Nanobody mutations against an integration host factor-like protein

A lone tyrosine, the only aromatic residue of the binding site, sits in a loop beside a largely helical surface. The target is an integration host factor-like helix-two turn-helix domain-containing protein from Actinomycetota. All structures and binding outcomes here are computer predictions, not measurements.

Target: MATSPAGINTREVAISAVLELRVAMNKVLEQIASGDRSLSTVMQTSDELPLTQLYVVKALESFSHIGKIRARQVLDELKISHKQKVGALTQKQRQLIIEALK

Starting nanobody: QVQLQESGGGLVQAGGSLRLSCTTSGFTSGILLVSWFRQAPGEEREFVGAILGWVPATYYADSVKGRFTISRDNAKNTFYLQMNSLKTEDTAVYYCAAAVLNDDDDDTDDYNEYWGQGTQVTVSS

Computed backbone of the complex, before any changes:
């Protein structure tokens, strides 16, 4: 049990922040599944870290009207890596996804 | 390139207040957190507090809790450390540091650490 003030550093706080981020990311996925977030809103948001850190395939498959198979098929057709982060999508990619899956 | 610049340091009487600023540039959307540290001569660098990059959740070392407050102004890309009820023991060089997510890594949530140059705070009795 550490009581020393010298034991806290950026890495320890960053580990806690990563855990908090993972919780927030799961909450975003739940909001997608429940219909609280639309496809267009998800694709057009660029400044919400728990959303932009999601893999595009995980975000897309969580929409109840899309599902795992349709999400992967569209990403393959558009030549977008399944593990590309939502935040890394170009504006062109975002528009193509919206049009293909609306 | 992420860059951080501290400002606002100076000489202040014990019991007084001072606000430090950490101005950021070159940031993308990948800020995990911003932290404040301090280092007195001959001592190891000491954590002061931190604020998350996407929500205003803050964390403080016990030695400053209740006296120091961290905040953010998104419009100015600036983080603040408000220091109240200052003590001579608070005399140190204060640094801001950022953990920025690395978008180049394949399947990991890796981050890089960036540090400012530091600003001197001197609390006189």
């Amino acid at each position: 049990m550490a009581t020393s003030p010298a034991g806290i550093n950026t890495r320890e706080v960053a580990i806690s922040a990563v855990l908090e981020l993972r919780v927030a990311m799961n909450k975003v996925l739940e909001q997608i599944a429940s219909g609280d977030r639309s496809l267009s809103t998800v694709m057009q948001t660029s400044d919400e870290l728990p959303l932009t850190q999601l893999y595009v395939v995980k975000a897309l498959e969580s929409f109840s009207h899309i599902g795992k198979i349709r999400a992967r098929q569209v990403l393959d057709e558009l030549k977008i890596s399944h593990k590309q982060k939502v935040g890394a999508l170009t504006q062109k990619q975002r528009q193509l996804i919206i049009e293909a899956l609306k | 390139q992420v860059q951080l610049q501290e400002s606002g340091g100076g000489l202040v009487q014990a019991g007084g207040s001072l606000r430090l600023s950490c101005t950021t540039s070159g940031f993308t959307s990948g800020i995990l957190l911003v932290s404040w540290f301090r280092q007195a001569p001959g001592e190891e660098r000491e954590f002061v507090g931190a604020i998350l990059g996407w929500v205003p959740a803050t964390y403080y070392a016990d030695s400053v809790k209740g006296r120091f407050t961290i905040s953010r102004d998104n419009a100015k890309n600036t983080f603040y450390l408000q220091m109240n009820s200052l003590k001579t023991e608070d005399t140190a060089v204060y640094y801001c540091a950022a953990a920025v997510l690395n978008d180049d890594d394949d399947d990991t949530d890796d981050y890089n650490e960036y540090w400012g140059q530091g600003t001197q705070v001197t609390v006189s009795s």

Numbering is sequential along each chain, not by an antibody scheme, and all mutations are in the binder. Initially, binder L32 and L52 rest on target A17, and binder L33 and Y111 on target A14. Framework residues F37 and F47 meet target T10 and V13, while binder W54 and L101 both reach target L49.

The first candidate, T108L, replaces a CDR3 threonine that only grazes target K85. The modelled complex appears more stable than the starting one, and the mutation is kept. The leucine lies against target V18, L21 and R22, probably burying nonpolar helix surface that threonine left uncovered.

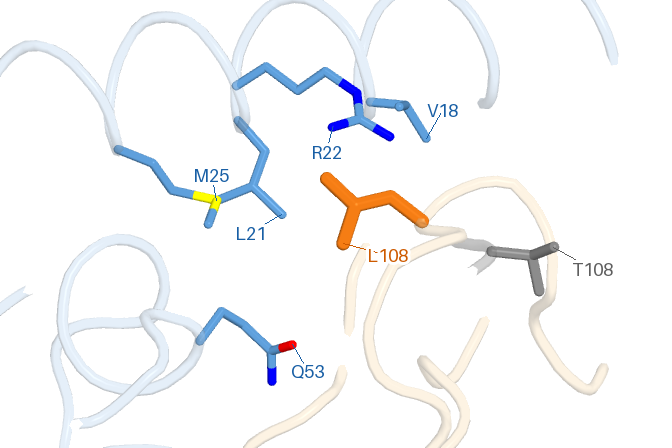
T108L near target V18, L21 and R22, with the old side chain gray, the new orange and target residues blue. Only one of the repeated predictions is pictured each time, with dashes for its possible hydrogen bonds; the text follows the consensus of the predictions, so the two can differ.

Y59K+D105M changes a CDR2 tyrosine resting on target V13 and a CDR3 aspartate brushing target Y55 and K85. One would expect binding about as tight as with the best design so far, which stands. K59 has no steady contact and M105 skims K85, while binder E113 gains target T10, perhaps offsetting the loss.

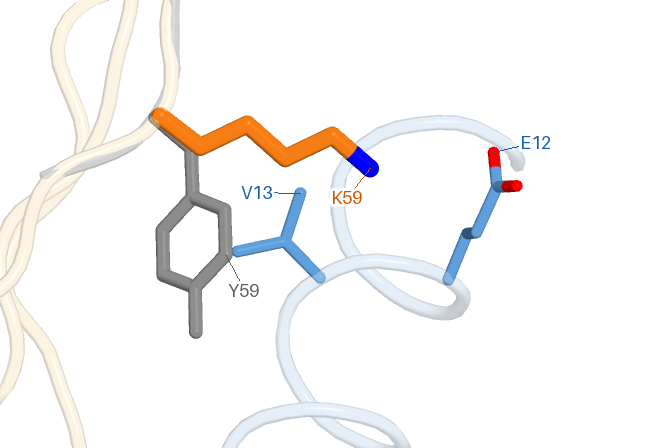
Y59K beside target E12 and V13.

G30T+D103E alters a CDR1 glycine lightly touching target L49 and Q53 and a CDR3 aspartate grazing target K85. The prediction is a poorer binder, and the pair is dropped. T30 settles on L49 and E103 stays marginal, but binder Y59 loses target V13, which may explain the cost.

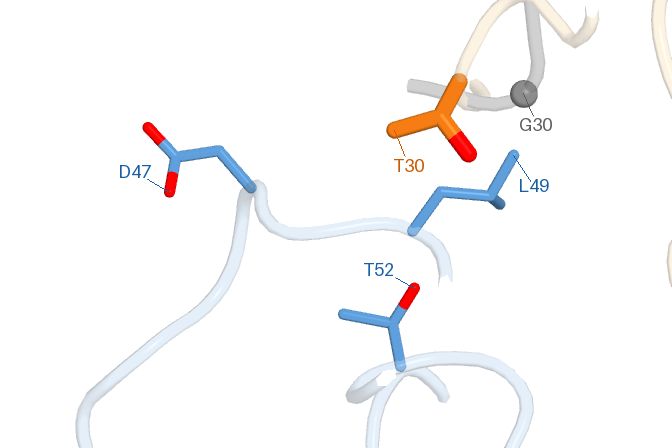
G30T near target D47, L49 and T52.

L32G removes the CDR1 side chain covering target A17. This is a large predicted loss for binding, and no reliable pose emerges. In this setting, leucine probably supplies packing that nothing else replaces.

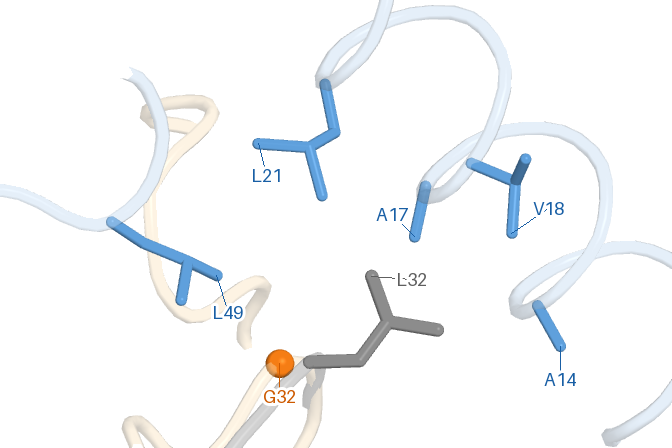
L32G laid onto the earlier pose, near target A17, V18 and L21.

S29L changes a CDR1 serine with no steady target contact. The variant is predicted to associate about as readily as the best design so far and is not kept. Leucine only brushes target S46 and D47, apparently too peripheral to matter.

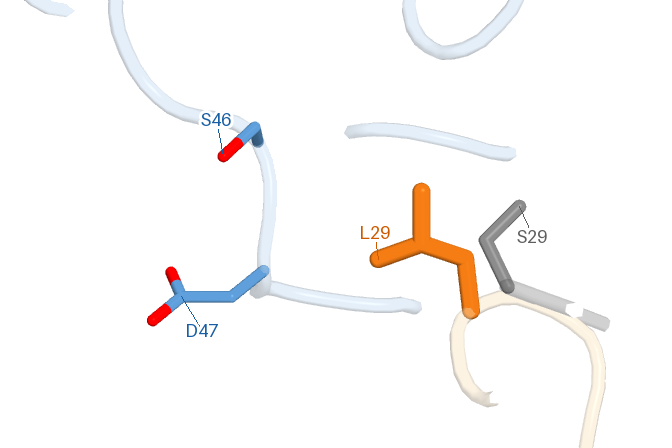
S29L beside target S46 and D47.

In CDR2, A50L+W54L replaces an alanine grazing target V13 and a tryptophan spanning target E20, L21, L49 and P50. The pair leaves the predicted interaction about as strong and is set aside. In a shifted pose, L50 meets V13 and L54 retains only E20 and P50. Binder F47, L52 and Y59 lose packing, but binder Y111 gains target V18, and binder D103 forms a backbone hydrogen bond to target Y55 and a salt bridge with K85. These exchanges plausibly cancel.

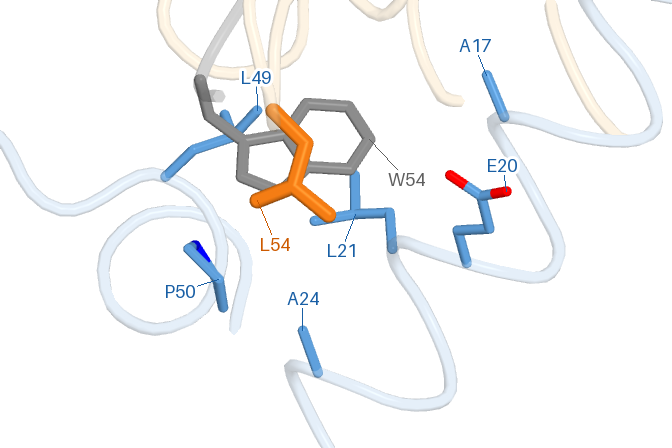
W54L among target E20, L21, L49 and P50.

W54I puts isoleucine in place of the same broadly engaged tryptophan. The modelled complex appears far less stable, with no dependable pose. A smaller side chain branched near the backbone may fit this patch poorly, and unlike leucine it has no accompanying mutation that might compensate.

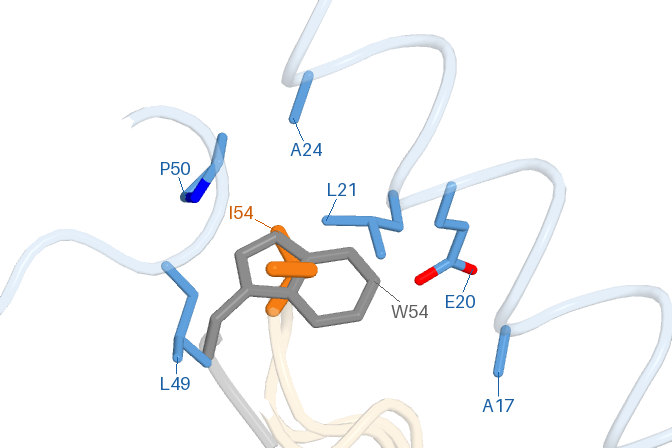
W54I among target E20, L21, L49 and P50.

L33A+W54F trims a CDR1 leucine lying on target A14 and gives position 54 a smaller ring. One would expect about equally tight binding, so the best design so far stands. F54 keeps the tryptophan's partners and adds target A17, while A33 only skims the helix. The pose shifts, taking binder Y59 off target V13 but bringing binder E113 and W115 onto target T10, possibly in compensation.

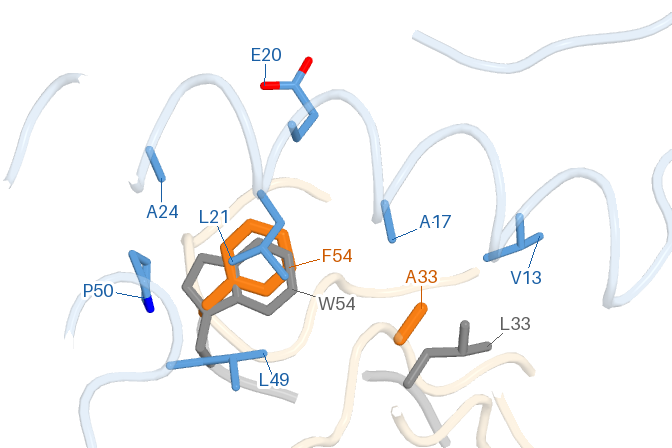
L33A+W54F with target V13, A17, E20 and L49.

D105T+L108G changes the aspartate near target Y55 and K85 and the leucine on target V18, L21 and R22. The result is predicted to be a poorer binder. T105 stays marginal and G108 hardly reaches the helix, so lost leucine packing is the likelier cause, though it is not isolated.

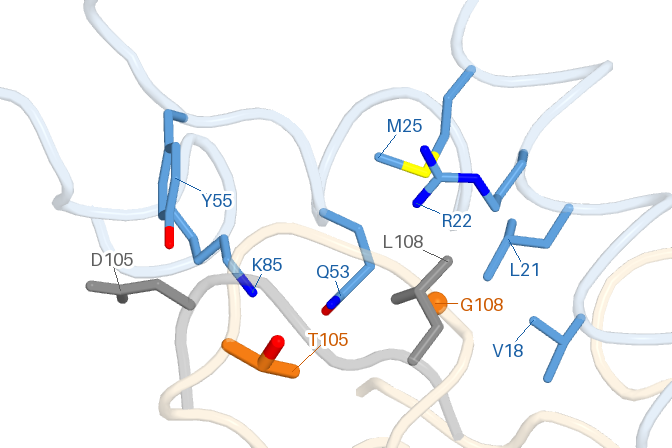
D105T+L108G with target V18, R22, Y55 and K85.

W54N+D105F makes the residue over target L21, L49 and P50 small and polar, and the one near Y55 and K85 aromatic. The computed effect is a large loss for binding, with no trustworthy pose. Asparagine probably suits that nonpolar patch badly, although F105 may contribute.

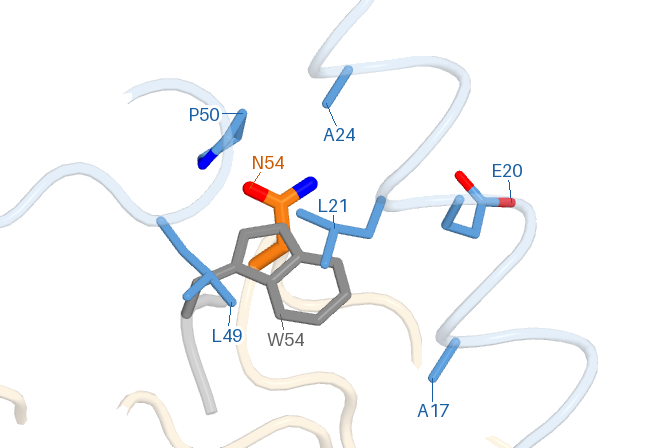
W54N among target E20, L21, L49 and P50.

L32W enlarges the leucine on target A17. This variant is predicted to associate less readily than the best design so far. Tryptophan reaches target A17, V18 and L49, but binder L101 loses L49, suggesting that the ring crowds a useful neighbour.

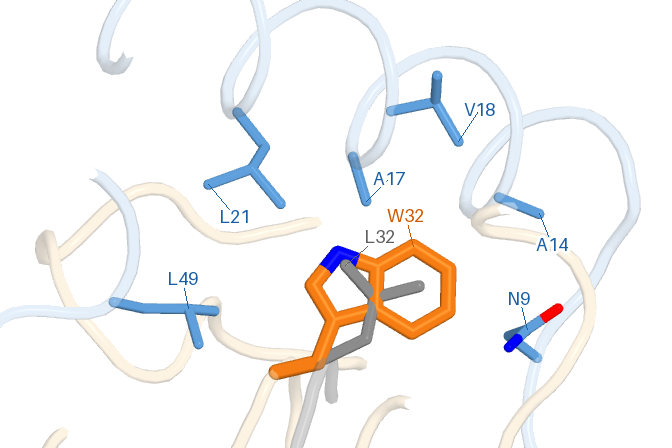
L32W near target A17, V18 and L49.

L52G strips the CDR2 side chain resting on target A17 and E20. It greatly weakens the predicted interaction, leaving no reliable pose. Glycine likely opens a gap over the helix and may loosen the loop carrying W54.

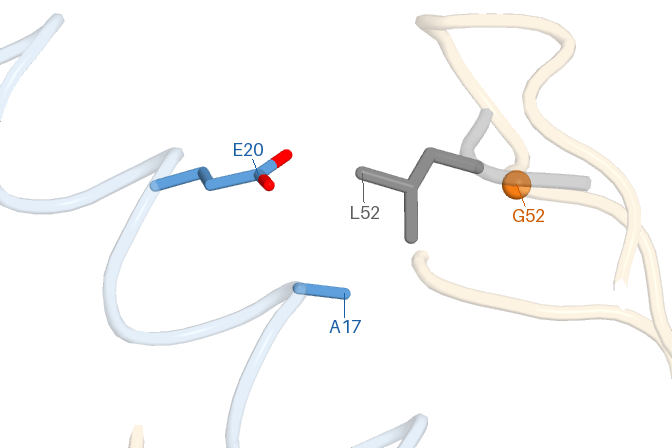
L52G beside target A17 and E20.

A57I+D105S, still built on T108L alone, changes a CDR2 alanine without steady contact and the aspartate brushing target Y55 and K85. The modelled complex appears more stable, and both mutations are carried forward. The pose shifts, I57 leans on target E20, and S105 makes a backbone hydrogen bond to K85. Either contact could account for the gain.

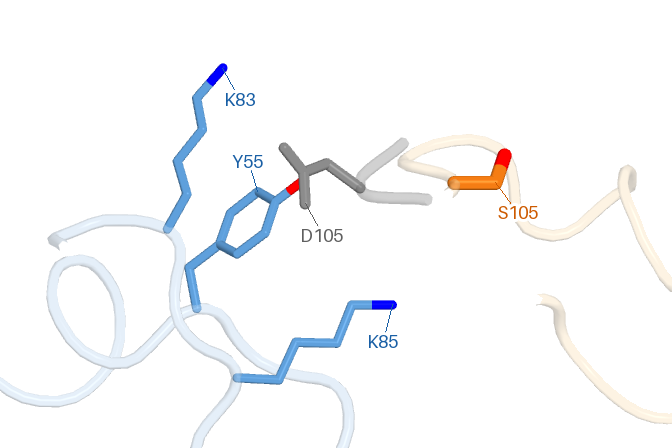
D105S near target Y55, K83 and K85.

L32G+D103P removes the leucine on target A17 and replaces the aspartate grazing target K85. One would expect tighter binding, and this becomes the best design so far. In a shifted pose, P103 sits on target L21 and M25 and makes a backbone hydrogen bond to R22. G32 merely brushes target L49, and S105 loses its bond to K85. Binder L101 moves from target L49 and Q53 onto A17, V18 and L21. Proline may shape CDR3 so that L101 takes over from L32, which would explain why the previously damaging L32G is now tolerated.

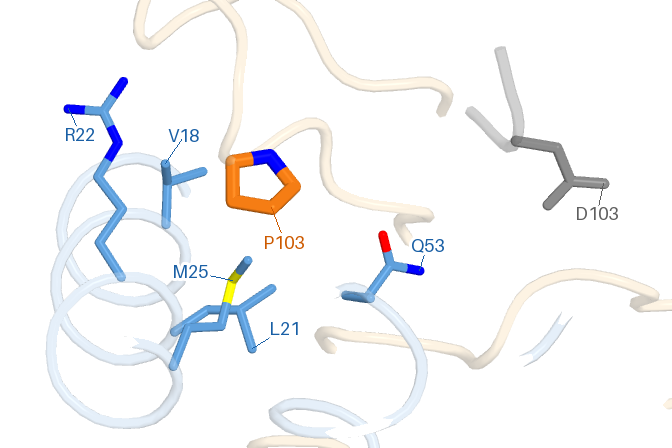
D103P near target L21, R22 and M25, with the old binder laid onto the new pose.

W54Y+Y59N alters the tryptophan on target E20, L21, L49 and P50 and the tyrosine now on target V13 and S16. This is a predicted loss for binding, and neither mutation is kept. Y54 hydrogen bonds to the L21 backbone but gives up E20, and N59 has no steady contact. The new bond apparently cannot repay the lost packing.

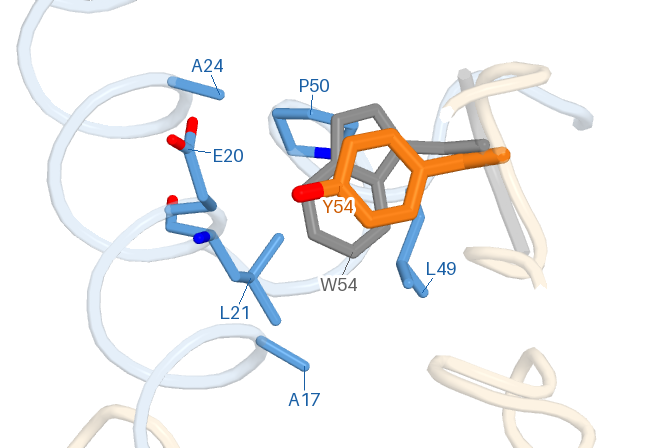
W54Y among target E20, L21, L49 and P50.

L33A+W54F returns, with binder L33 now covering target V13, A14 and A17 and W54 on its usual patch. The variant is predicted to associate far less readily. F54 keeps the tryptophan's partners, but A33 scarcely reaches the helix and binder Y59 leaves V13. The pose shifts and adds packing by binder F37, A50 and I57. The pair was neutral earlier, so L33 may matter more once the neighbouring L32 side chain is gone.

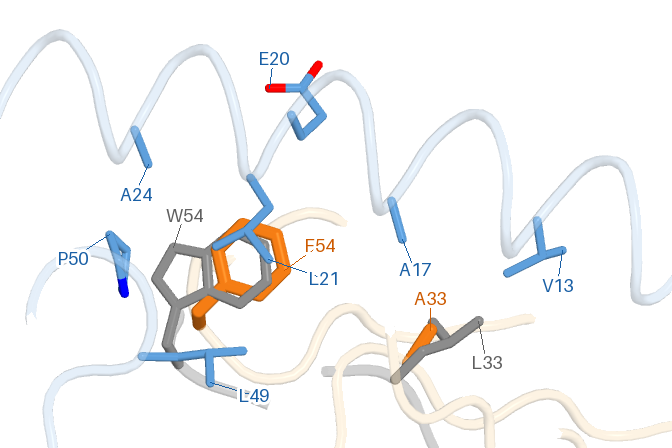
L33A+W54F with target V13, A17, L21 and P50.

A50W enlarges the CDR2 alanine that grazes target V13. It sharply weakens the predicted interaction, and no dependable pose is found. Leucine was tolerated here alongside W54L, so tryptophan probably exceeds the available room.

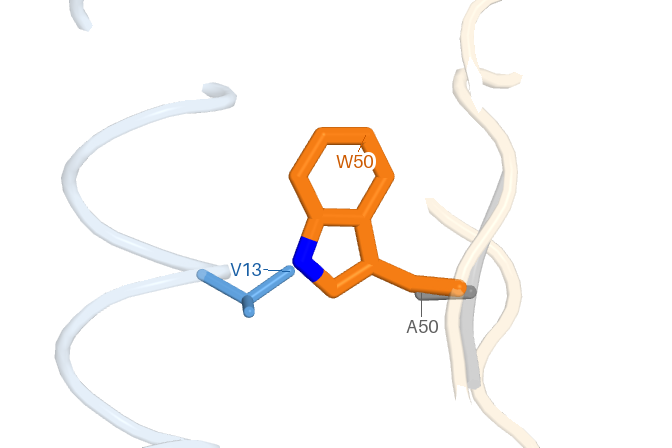
A50W laid onto the earlier pose, beside target V13.

The best design overall is L32G+A57I+D103P+D105S+T108L. It is predicted to bind far better than the starting nanobody, with moderate confidence in its interface.

Final nanobody: QVQLQESGGGLVQAGGSLRLSCTTSGFTSGIGLVSWFRQAPGEEREFVGAILGWVPITYYADSVKGRFTISRDNAKNTFYLQMNSLKTEDTAVYYCAAAVLNPDSDDLDDYNEYWGQGTQVTVSS

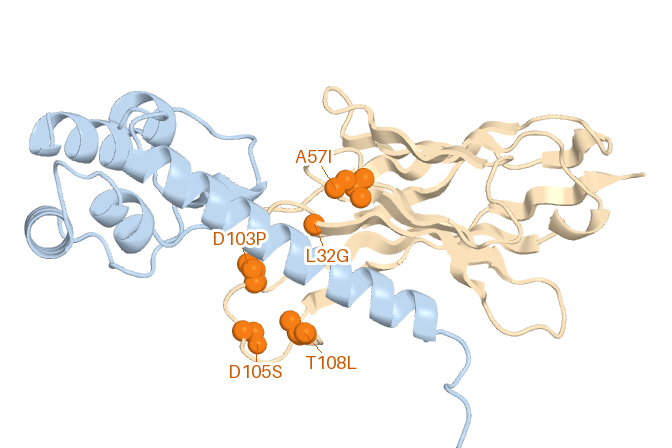
The final complex, with the target pale blue, the binder pale orange and side chains that differ from the start as orange spheres.

The predictions favor a binder that covers the target helix from V13 to M25 with nonpolar side chains. Around the small target residues A14 and A17, that means binder leucines at 33 and 52, plus another supplied by position 32 or 101. Tryptophan at binder position 54 is the most dependable cover for target E20, L21, L49 and P50. In CDR3, leucine at 108 helps on its own, though it ends up on target I15, while P103 and S105 arrive in favorable pairs and finally make backbone hydrogen bonds to target R22. Binder D104 and D109 complete the interface through salt bridges with target K85 and R11. The predictions disfavor tryptophan at binder positions 32 and 50, isoleucine and probably asparagine at 54, and removing a helix-facing leucine when no other contact makes up for it.